Design review of a minibinder against a Methanomicrobiales HTH bat-type domain-containing protein

The binder covers a largely hydrophobic surface on an HTH bat-type domain-containing protein from Methanomicrobiales, where strands, helices and loops present aromatic and aliphatic side chains. The binder has 87 residues in three helices, and the first helix supplies most of the contact. All structures and binding effects here are model predictions, and experiments might show something different.

Target sequence: MRKMIVECQLSGIVRRFYNKKFFEVVKSVELIRIIRLDVEKGTKLGIAKFICNPGYSLNDIEFPPGADILSVFQESGEESILLFRGTAPSSYQYFSGFLLHEIIWTTPTILTNDRIIYSVIGDEKSLNHMLRLTKTLLGEIRDISYEKATFGPYDLMQTLTKKQQEVIMLAKKQGYYQNPRKITLEDISRLSGLSKATVAEHLRKAENRIMNSLLAGYS

Starting binder: GDDGDDDEEEKKKMKEEIKFLKSFFEYFGPFIILQILSNEKALEELIKVIDKLLEKFKDDEEIVEMLKIMKQYVKELLEKVKELNKK

Modelled complex:
Amino acid sequence: MRKMIVECQLSGIVRRFYNKKFFEVVKSVELIRIIRLDVEKGTKLGIAKFICNPGYSLNDIEFPPGADILSVFQESGEESILLFRGTAPSSYQYFSGFLLHEIIWTTPTILTNDRIIYSVIGDEKSLNHMLRLTKTLLGEIRDISYEKATFGPYDLMQTLTKKQQEVIMLAKKQGYYQNPRKITLEDISRLSGLSKATVAEHLRKAENRIMNSLLAGYS
Amino acid sequence: GDDGDDDEEEKKKMKEEIKFLKSFFEYFGPFIILQILSNEKALEELIKVIDKLLEKFKDDEEIVEMLKIMKQYVKELLEKVKELNKK
Repeated sequence: MRKMIVECQLSGIVRRFYNKKFFEVVKSVELIRIIRLDVEKGTKLGIAKFICNPGYSLNDIEFPPGADILSVFQESGEESILLFRGTAPSSYQYFSGFLLHEIIWTTPTILTNDRIIYSVIGDEKSLNHMLRLTKTLLGEIRDISYEKATFGPYDLMQTLTKKQQEVIMLAKKQGYYQNPRKITLEDISRLSGLSKATVAEHLRKAENRIMNSLLAGYS
Repeated sequence: GDDGDDDEEEKKKMKEEIKFLKSFFEYFGPFIILQILSNEKALEELIKVIDKLLEKFKDDEEIVEMLKIMKQYVKELLEKVKELNKK
């Protein structure tokens, strides 16, 4: 698996649909860090950098519906660094079954009025598919670069199977990882509809992957 | 029966959702295209939804204009995806 960074000059369809008022104020938006991304619900939490056009500042930005600015880390002239939560419209969920699942979205991610830079981790087949989609649907590719894939905490969750993610998140939500523990494996089995043996296997594999990666990173 | 207030309130909620969806496409369009709107069936379903909304809001010129713009956008994507699928 490799990290692919793509710079695309947006054209045609995409440029006609852009919010002209927003890009009169905002020169660029960069997603610096992904803290949480739920692509099925279309929600995200992250750190974003906004660069305004000359004469504008953070206070001049009209954020779209569903955009919450939770904190301002820095504000200096035309540049702002923000903790941002984005929420998609409720109708977005009707289409989540069509999501492309073989790639992991990561940073850098930059959007301007006429250009996108995006970053994805995937195998060669999936990365080539992304390039065909970009060229066909978005515009002209200006640059492609490849890096060795490196995984942060968000990326580590994406290496788990979907079922492993579902079971460990259910366990956490219900207090399995609290001290004292609030529920048992039998409770998780009942809630998930999986056998106790299957739940235990999913949790053991997910825990092993997460802990080995986290602790190796601290040496 | 005249449930004008309830029907009008429901239409206001749908109108706000349509505006939210349009705004979502305008800010995050490239990402939505690459994640979802590159699928032929998803685009076809979205056109059906837009057509139903066009009929429901046919007397609201602002909403009709928004929906027509969105429909044209989705139709153009669908044609390009069909060409890509032909190889």

Each variant is made from, and compared with, the working design, meaning the best design so far.

Variant 1. I69L and E76D alter helix 3, where I69 rests on target F17, and E76 touches target I13 and forms a salt bridge with target R16. For this variant, the interface is predicted to bind about as well, and the starting design stays. D76 preserves both interactions, while L69 only grazes target F17. The shorter acid apparently still reaches its partner.

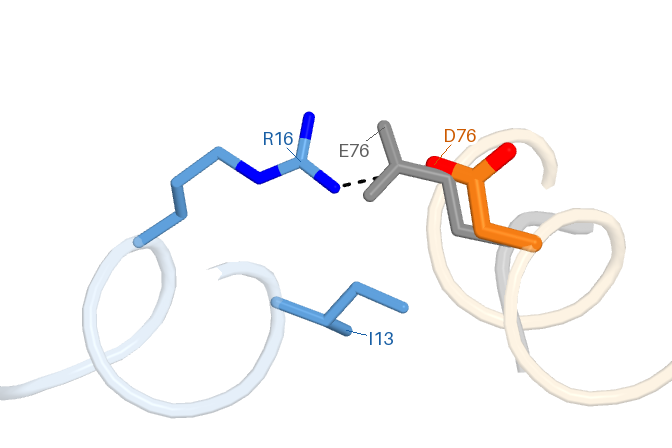
E76D beside target I13 and R16, with the old side chain gray, the new one orange and target residues blue. In every panel, a dashed line is a polar contact in that particular model; the text counts only contacts that most of the models share.

Variant 2. F20H and K22Y change helix 1, where F20 lies against target P65, G66, A88 and P89, and K22 hardly reaches target F17. With this pair, the binder's predicted hold tightens, and both replacements enter the working design. H20 hydrogen-bonds to the backbone of target P65 and T87, and Y22 packs against target F17. Either the polar anchoring or the added aromatic contact could explain the gain.

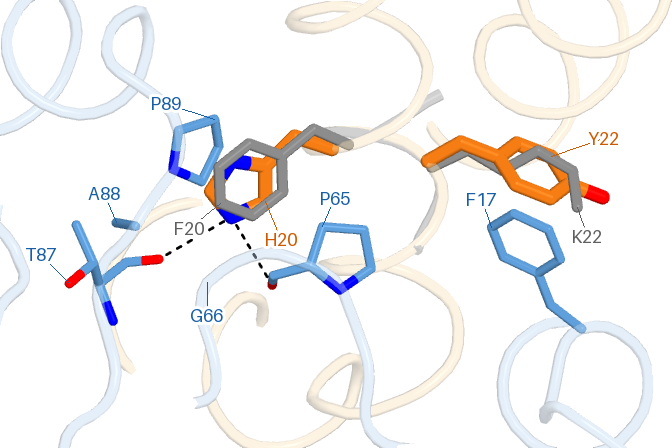
F20H and K22Y with target F17, P65, T87 and P89.

Variant 3. L21Q replaces a helix 1 leucine touching target P89, and L77R a helix 3 leucine touching target L137. Following these replacements, the modelled complex shows severely impaired binding, and both are dropped. The binder has no reliable placement, so new contacts cannot be read. Polar side chains may disrupt hydrophobic packing at the interface or within the binder.

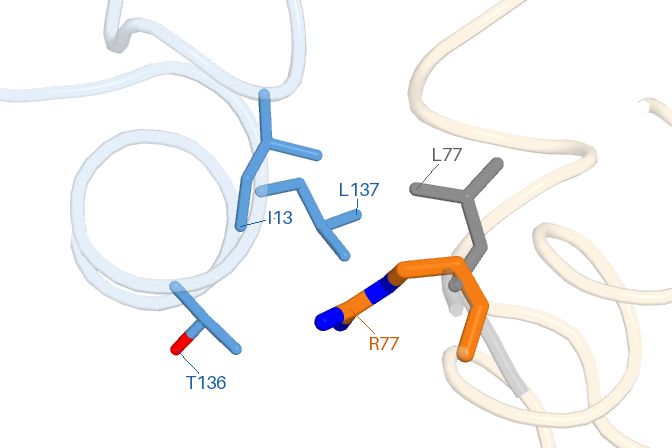
L77R with target I13, T136 and L137.

Variant 4. I36T and L37A shrink neighbours at the end of helix 1: I36 contacts target Y92 and L99, and loop residue L37 skims target L137. The interface is predicted to bind far worse, and the pair is set aside. T36 meets target F95 instead, A37 touches target L137, and binder Y22, F25 and E26 all leave target F17. Lost hydrophobic bulk may shift the whole helix.

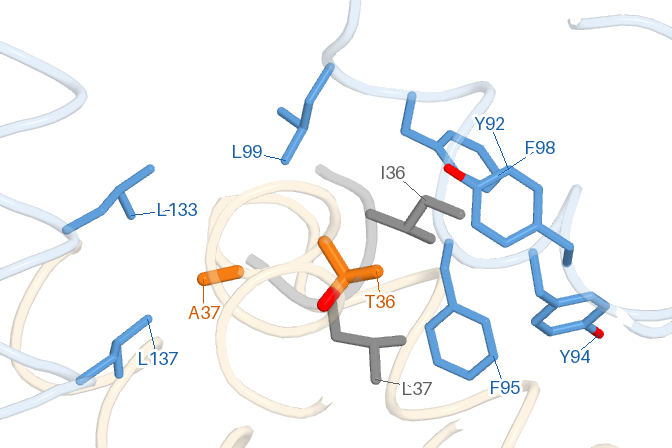
I36T and L37A among target Y92, F95, L99 and L137.

Variant 5. A42F and L77F add rings where A42, in helix 2, meets target F98 and L77 meets target L137. With them, the computed hold loosens, and neither is kept. F42 reaches target F95 as well as F98, and F77 stays on target L137, but binder F31, K41 and Y73 lose contacts. The extra bulk may unsettle packing elsewhere.

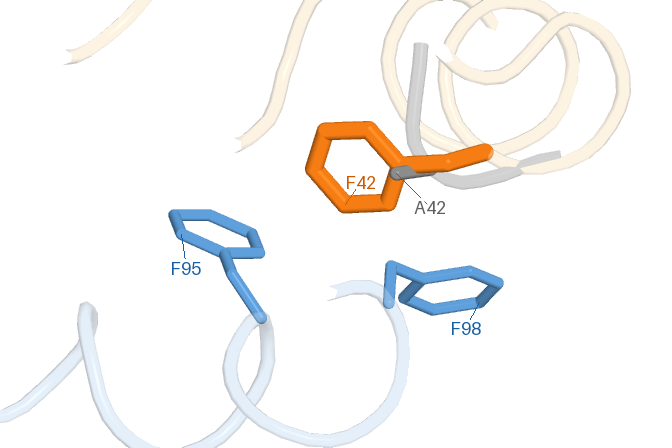
A42F beside target F95 and F98.

Variant 6. Y27F removes a hydroxyl and F31Y adds one. Y27 touches target N19, F22 and P64 and hydrogen-bonds to the target E62 backbone; F31 sits on target W105, T109, L111 and I116. Following the exchange, predicted binding is essentially unchanged, and the working design stands. F27 loses its hydrogen bond, while Y31 bonds to the backbone of target I110 and I117. The effects may cancel, or both may be small.

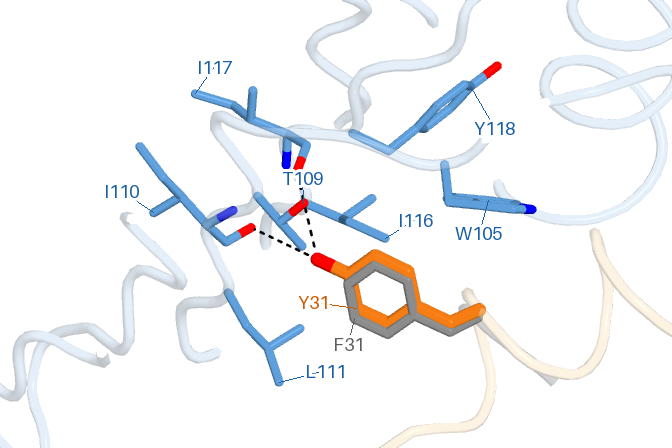
F31Y with target W105, T109, I110, I116 and I117.

Variant 7. E26D shortens an acid that contacts target F17 and hydrogen-bonds to target N19, while A42L enlarges the alanine on target F98. This interface is expected to bind worse and is not adopted. D26 retains target N19 but loses F17, and L42 adds target F95. Reduced reach at binder position 26 or crowding at 42 could be responsible.

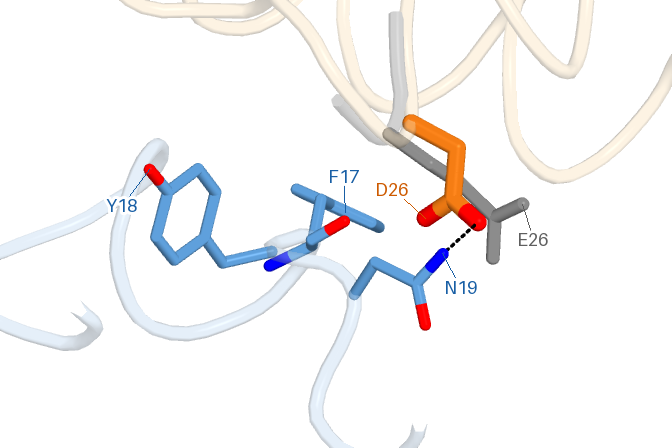
E26D beside target F17, Y18 and N19.

Variant 8. L34I reshapes a leucine nestled among target W105, Y118, M130, L133 and L138, and K80R replaces a lysine on target T136 and L137. With these, the predicted hold weakens, so both are discarded. I34 loses target Y118 and L133, while R80 hydrogen-bonds to the target T136 backbone. Branching nearer the backbone probably suits the pocket less well, though L34I is not tested alone.

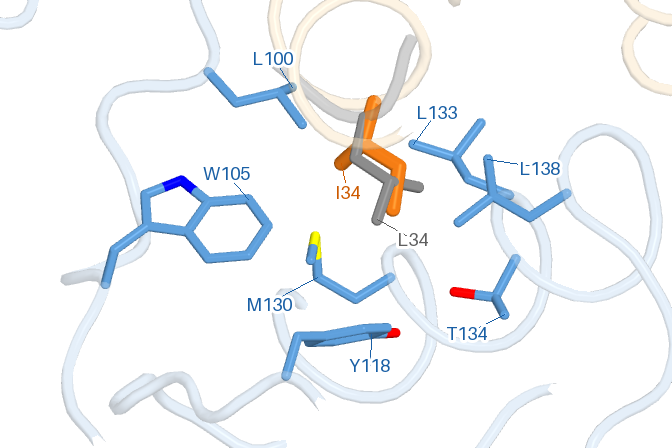
L34I among target W105, Y118, M130, L133 and L138.

Variant 9. I36M changes the contact with target Y92 and L99, and E76I removes the acid lying on target I13 and paired with target R16. Following both, the complex shows impaired binding in the model, and neither carries forward. M36 trades target L99 for F95, and I76 keeps target I13 without the salt bridge. That missing charge pair may matter, as may the departure of binder Y22 and F25 from target F17.

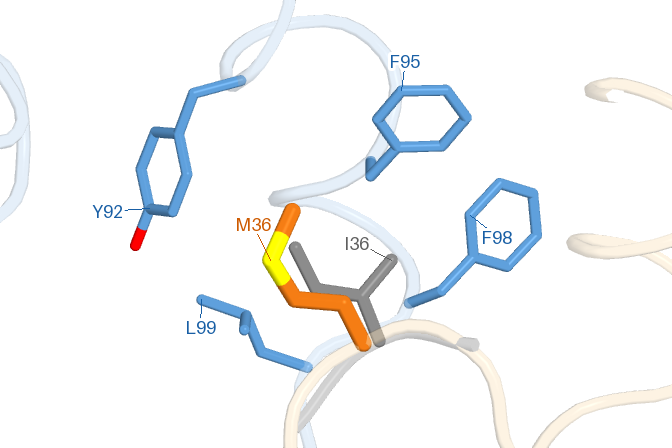
I36M with target Y92, F95, F98 and L99.

Variant 10. I36F and I69Q replace isoleucines, the first on target Y92 and L99, the second on target F17. The interface is predicted to bind much as before, leaving the working design in place. F36 keeps its partners and adds target F95, and Q69 still touches target F17. This aromatic patch seems to accommodate a ring at binder position 36.

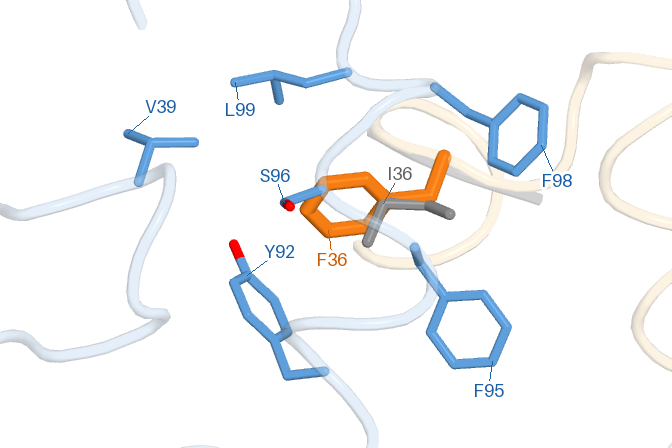
I36F with target Y92, F95, F98 and L99.

Variant 11. I33L alters a residue on target L137 and L138, and L34M the leucine surrounded by target W105, Y118, M130, L133 and L138. With this pair, the modelled hold loosens sharply, and both are rejected. L33 keeps the same partners, M34 exchanges target Y118 for T134, and binder P30 and F31 lose contacts. Shape appears to matter here beyond hydrophobicity, although either replacement could be the cause.

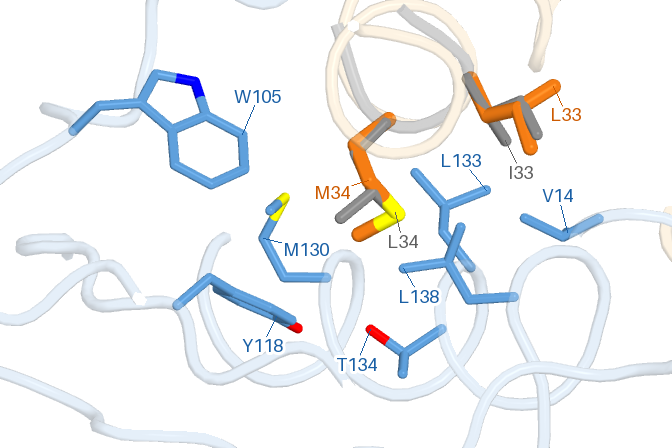
I33L and L34M among target W105, Y118, M130, T134 and L138.

Variant 12. F24S removes a helix 1 ring lying on target A88, P89 and Y92, and I69Q again changes a contact with target F17. Following these replacements, the complex shows improved predicted binding, and both join the working design. S24 scarcely reaches target P89, Q69 remains on target F17, and binder F28 now meets target P64. The smaller serine may let the helix settle better, but neither replacement is isolated.

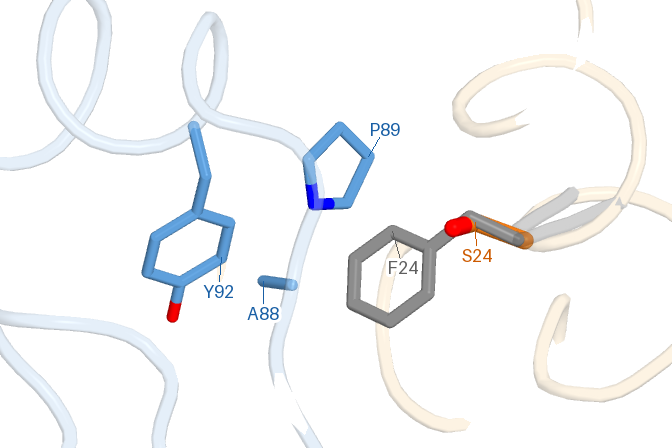
F24S beside target A88, P89 and Y92.

Variant 13. Y27I replaces the tyrosine on target N19, F22, P64 and the E62 backbone, while L37F enlarges the loop residue brushing target L137. The computed interface binds about equally well, and the pair is not retained. I27 preserves the packing without the hydrogen bond, and F37 finds target F95. As in variant 6, that bond looks dispensable or replaceable.

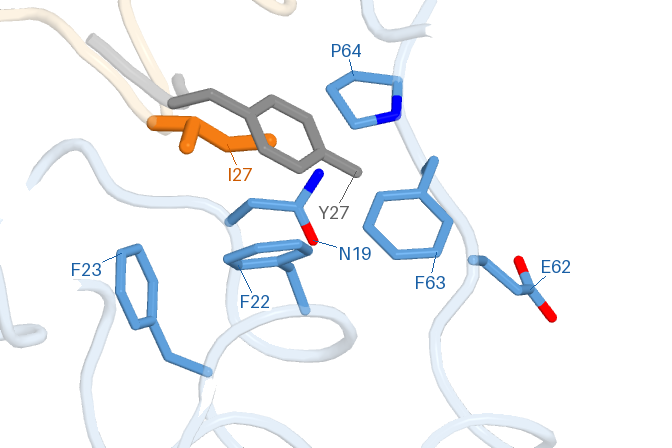
Y27I with target N19, F22, E62 and P64.

Variant 14. I36M returns, now with N39F. In the working design, I36 touches target Y92, F95 and L99, and loop residue N39 touches target F98. With both replaced, the predicted hold is much looser, and neither stays. M36 keeps its partners, F39 spreads over target F98, L99 and L100, and binder L77 leaves target L137. These contacts do not readily explain so large a loss.

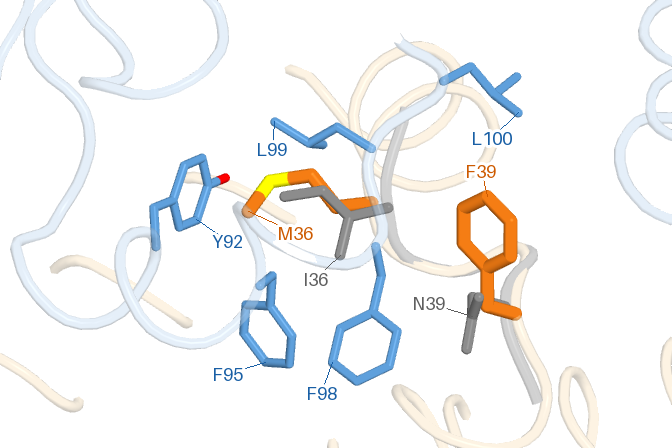
I36M and N39F with target Y92, F95, F98, L99 and L100.

Variant 15. E26Q neutralizes the acid at target F17 and N19, and L84A trims a helix 3 leucine on target T136. Following this pair, computed binding is impaired, and the working design remains. Q26 keeps its packing and backbone bond but loses the other hydrogen bond to target N19, while A84 still touches target T136. The lost bond or the reduced bulk may be the cost.

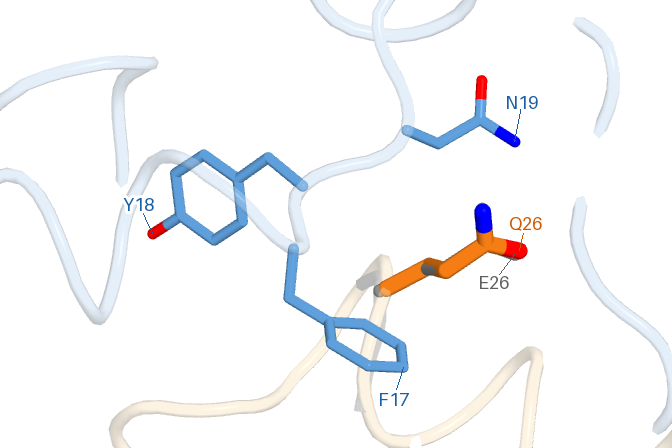
E26Q beside target F17, Y18 and N19.

Variant 16. A42N puts an amide where alanine meets target F98, and K80A shortens the lysine on target T136 and L137. The interface is expected to bind about the same, and neither is taken up. N42 moves to target F95, and A80 nearly loses contact. Binder N39 and K41 release target F98, but L21 and S24 engage target Y92, which may compensate.

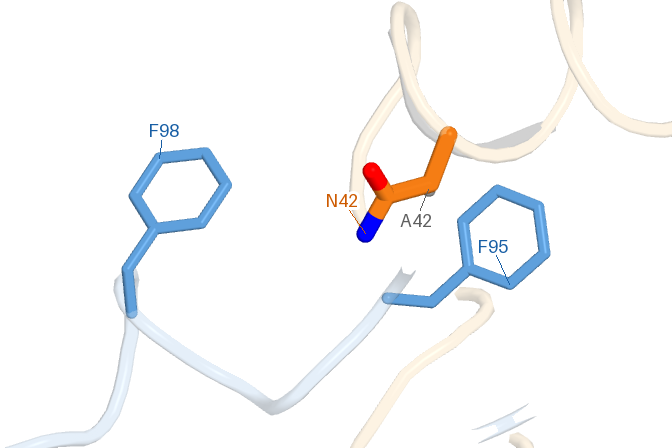
A42N beside target F95 and F98.

Variant 17. E17D shortens an acid hydrogen-bonded to target S90, and P30R replaces a proline enclosed by target L10, V14, Y18, I116 and L138. With these, the predicted hold loosens greatly, and both are dropped. No dependable bound arrangement emerges. A long, charged arginine probably fits that hydrophobic pocket poorly, though E17D may contribute.

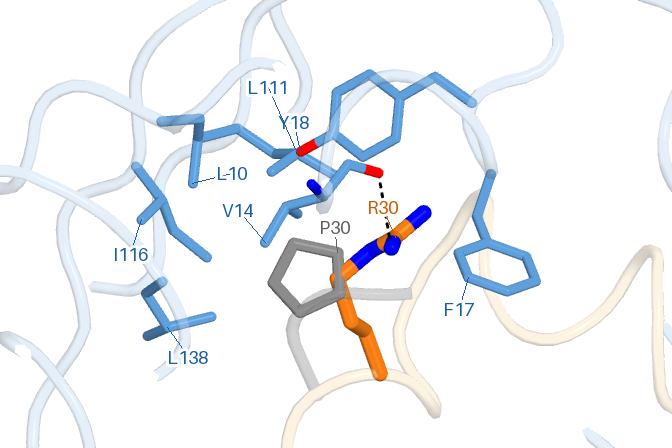
P30R among target L10, V14, Y18, I116 and L138.

The best design overall is variant 12, carrying F20H, K22Y, F24S and I69Q. Its interface is confidently modelled and predicted to bind better than the starting one.

Final binder: GDDGDDDEEEKKKMKEEIKHLYSSFEYFGPFIILQILSNEKALEELIKVIDKLLEKFKDDEEIVEMLKQMKQYVKELLEKVKELNKK

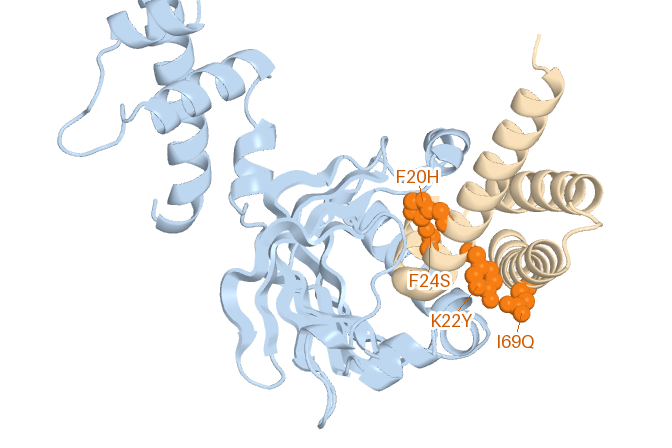
The final complex, with the target pale blue, the binder pale orange and side chains that differ from the start as orange spheres.

The predictions favor a closely fitted hydrophobic core on helix 1: compact P30 against target L10 and V14, aromatic F31 on the target's strands, I33 on target L137 and L138, and L34 reaching target Y118. Binder position 36 appears to suit isoleucine or phenylalanine against target Y92, F95 and L99. Around this core, they favor binder H20 for backbone hydrogen bonds, Y22 on target F17, a small serine at 24, and E26 spanning target F17 and N19. Binder positions 27 and 69 look more permissive.

Because every replacement comes paired, these preferences remain inferences. The predictions argue against arginine at binder position 30, reshaping 33 and 34, threonine or methionine at 36, phenylalanine at 39, large hydrophobic side chains at 42, and polar ones at 21 and 77. They also lean toward keeping an acid at binder position 76 beside target R16, and toward preserving the fit of helix 1 over adding bulk to reach more of the target.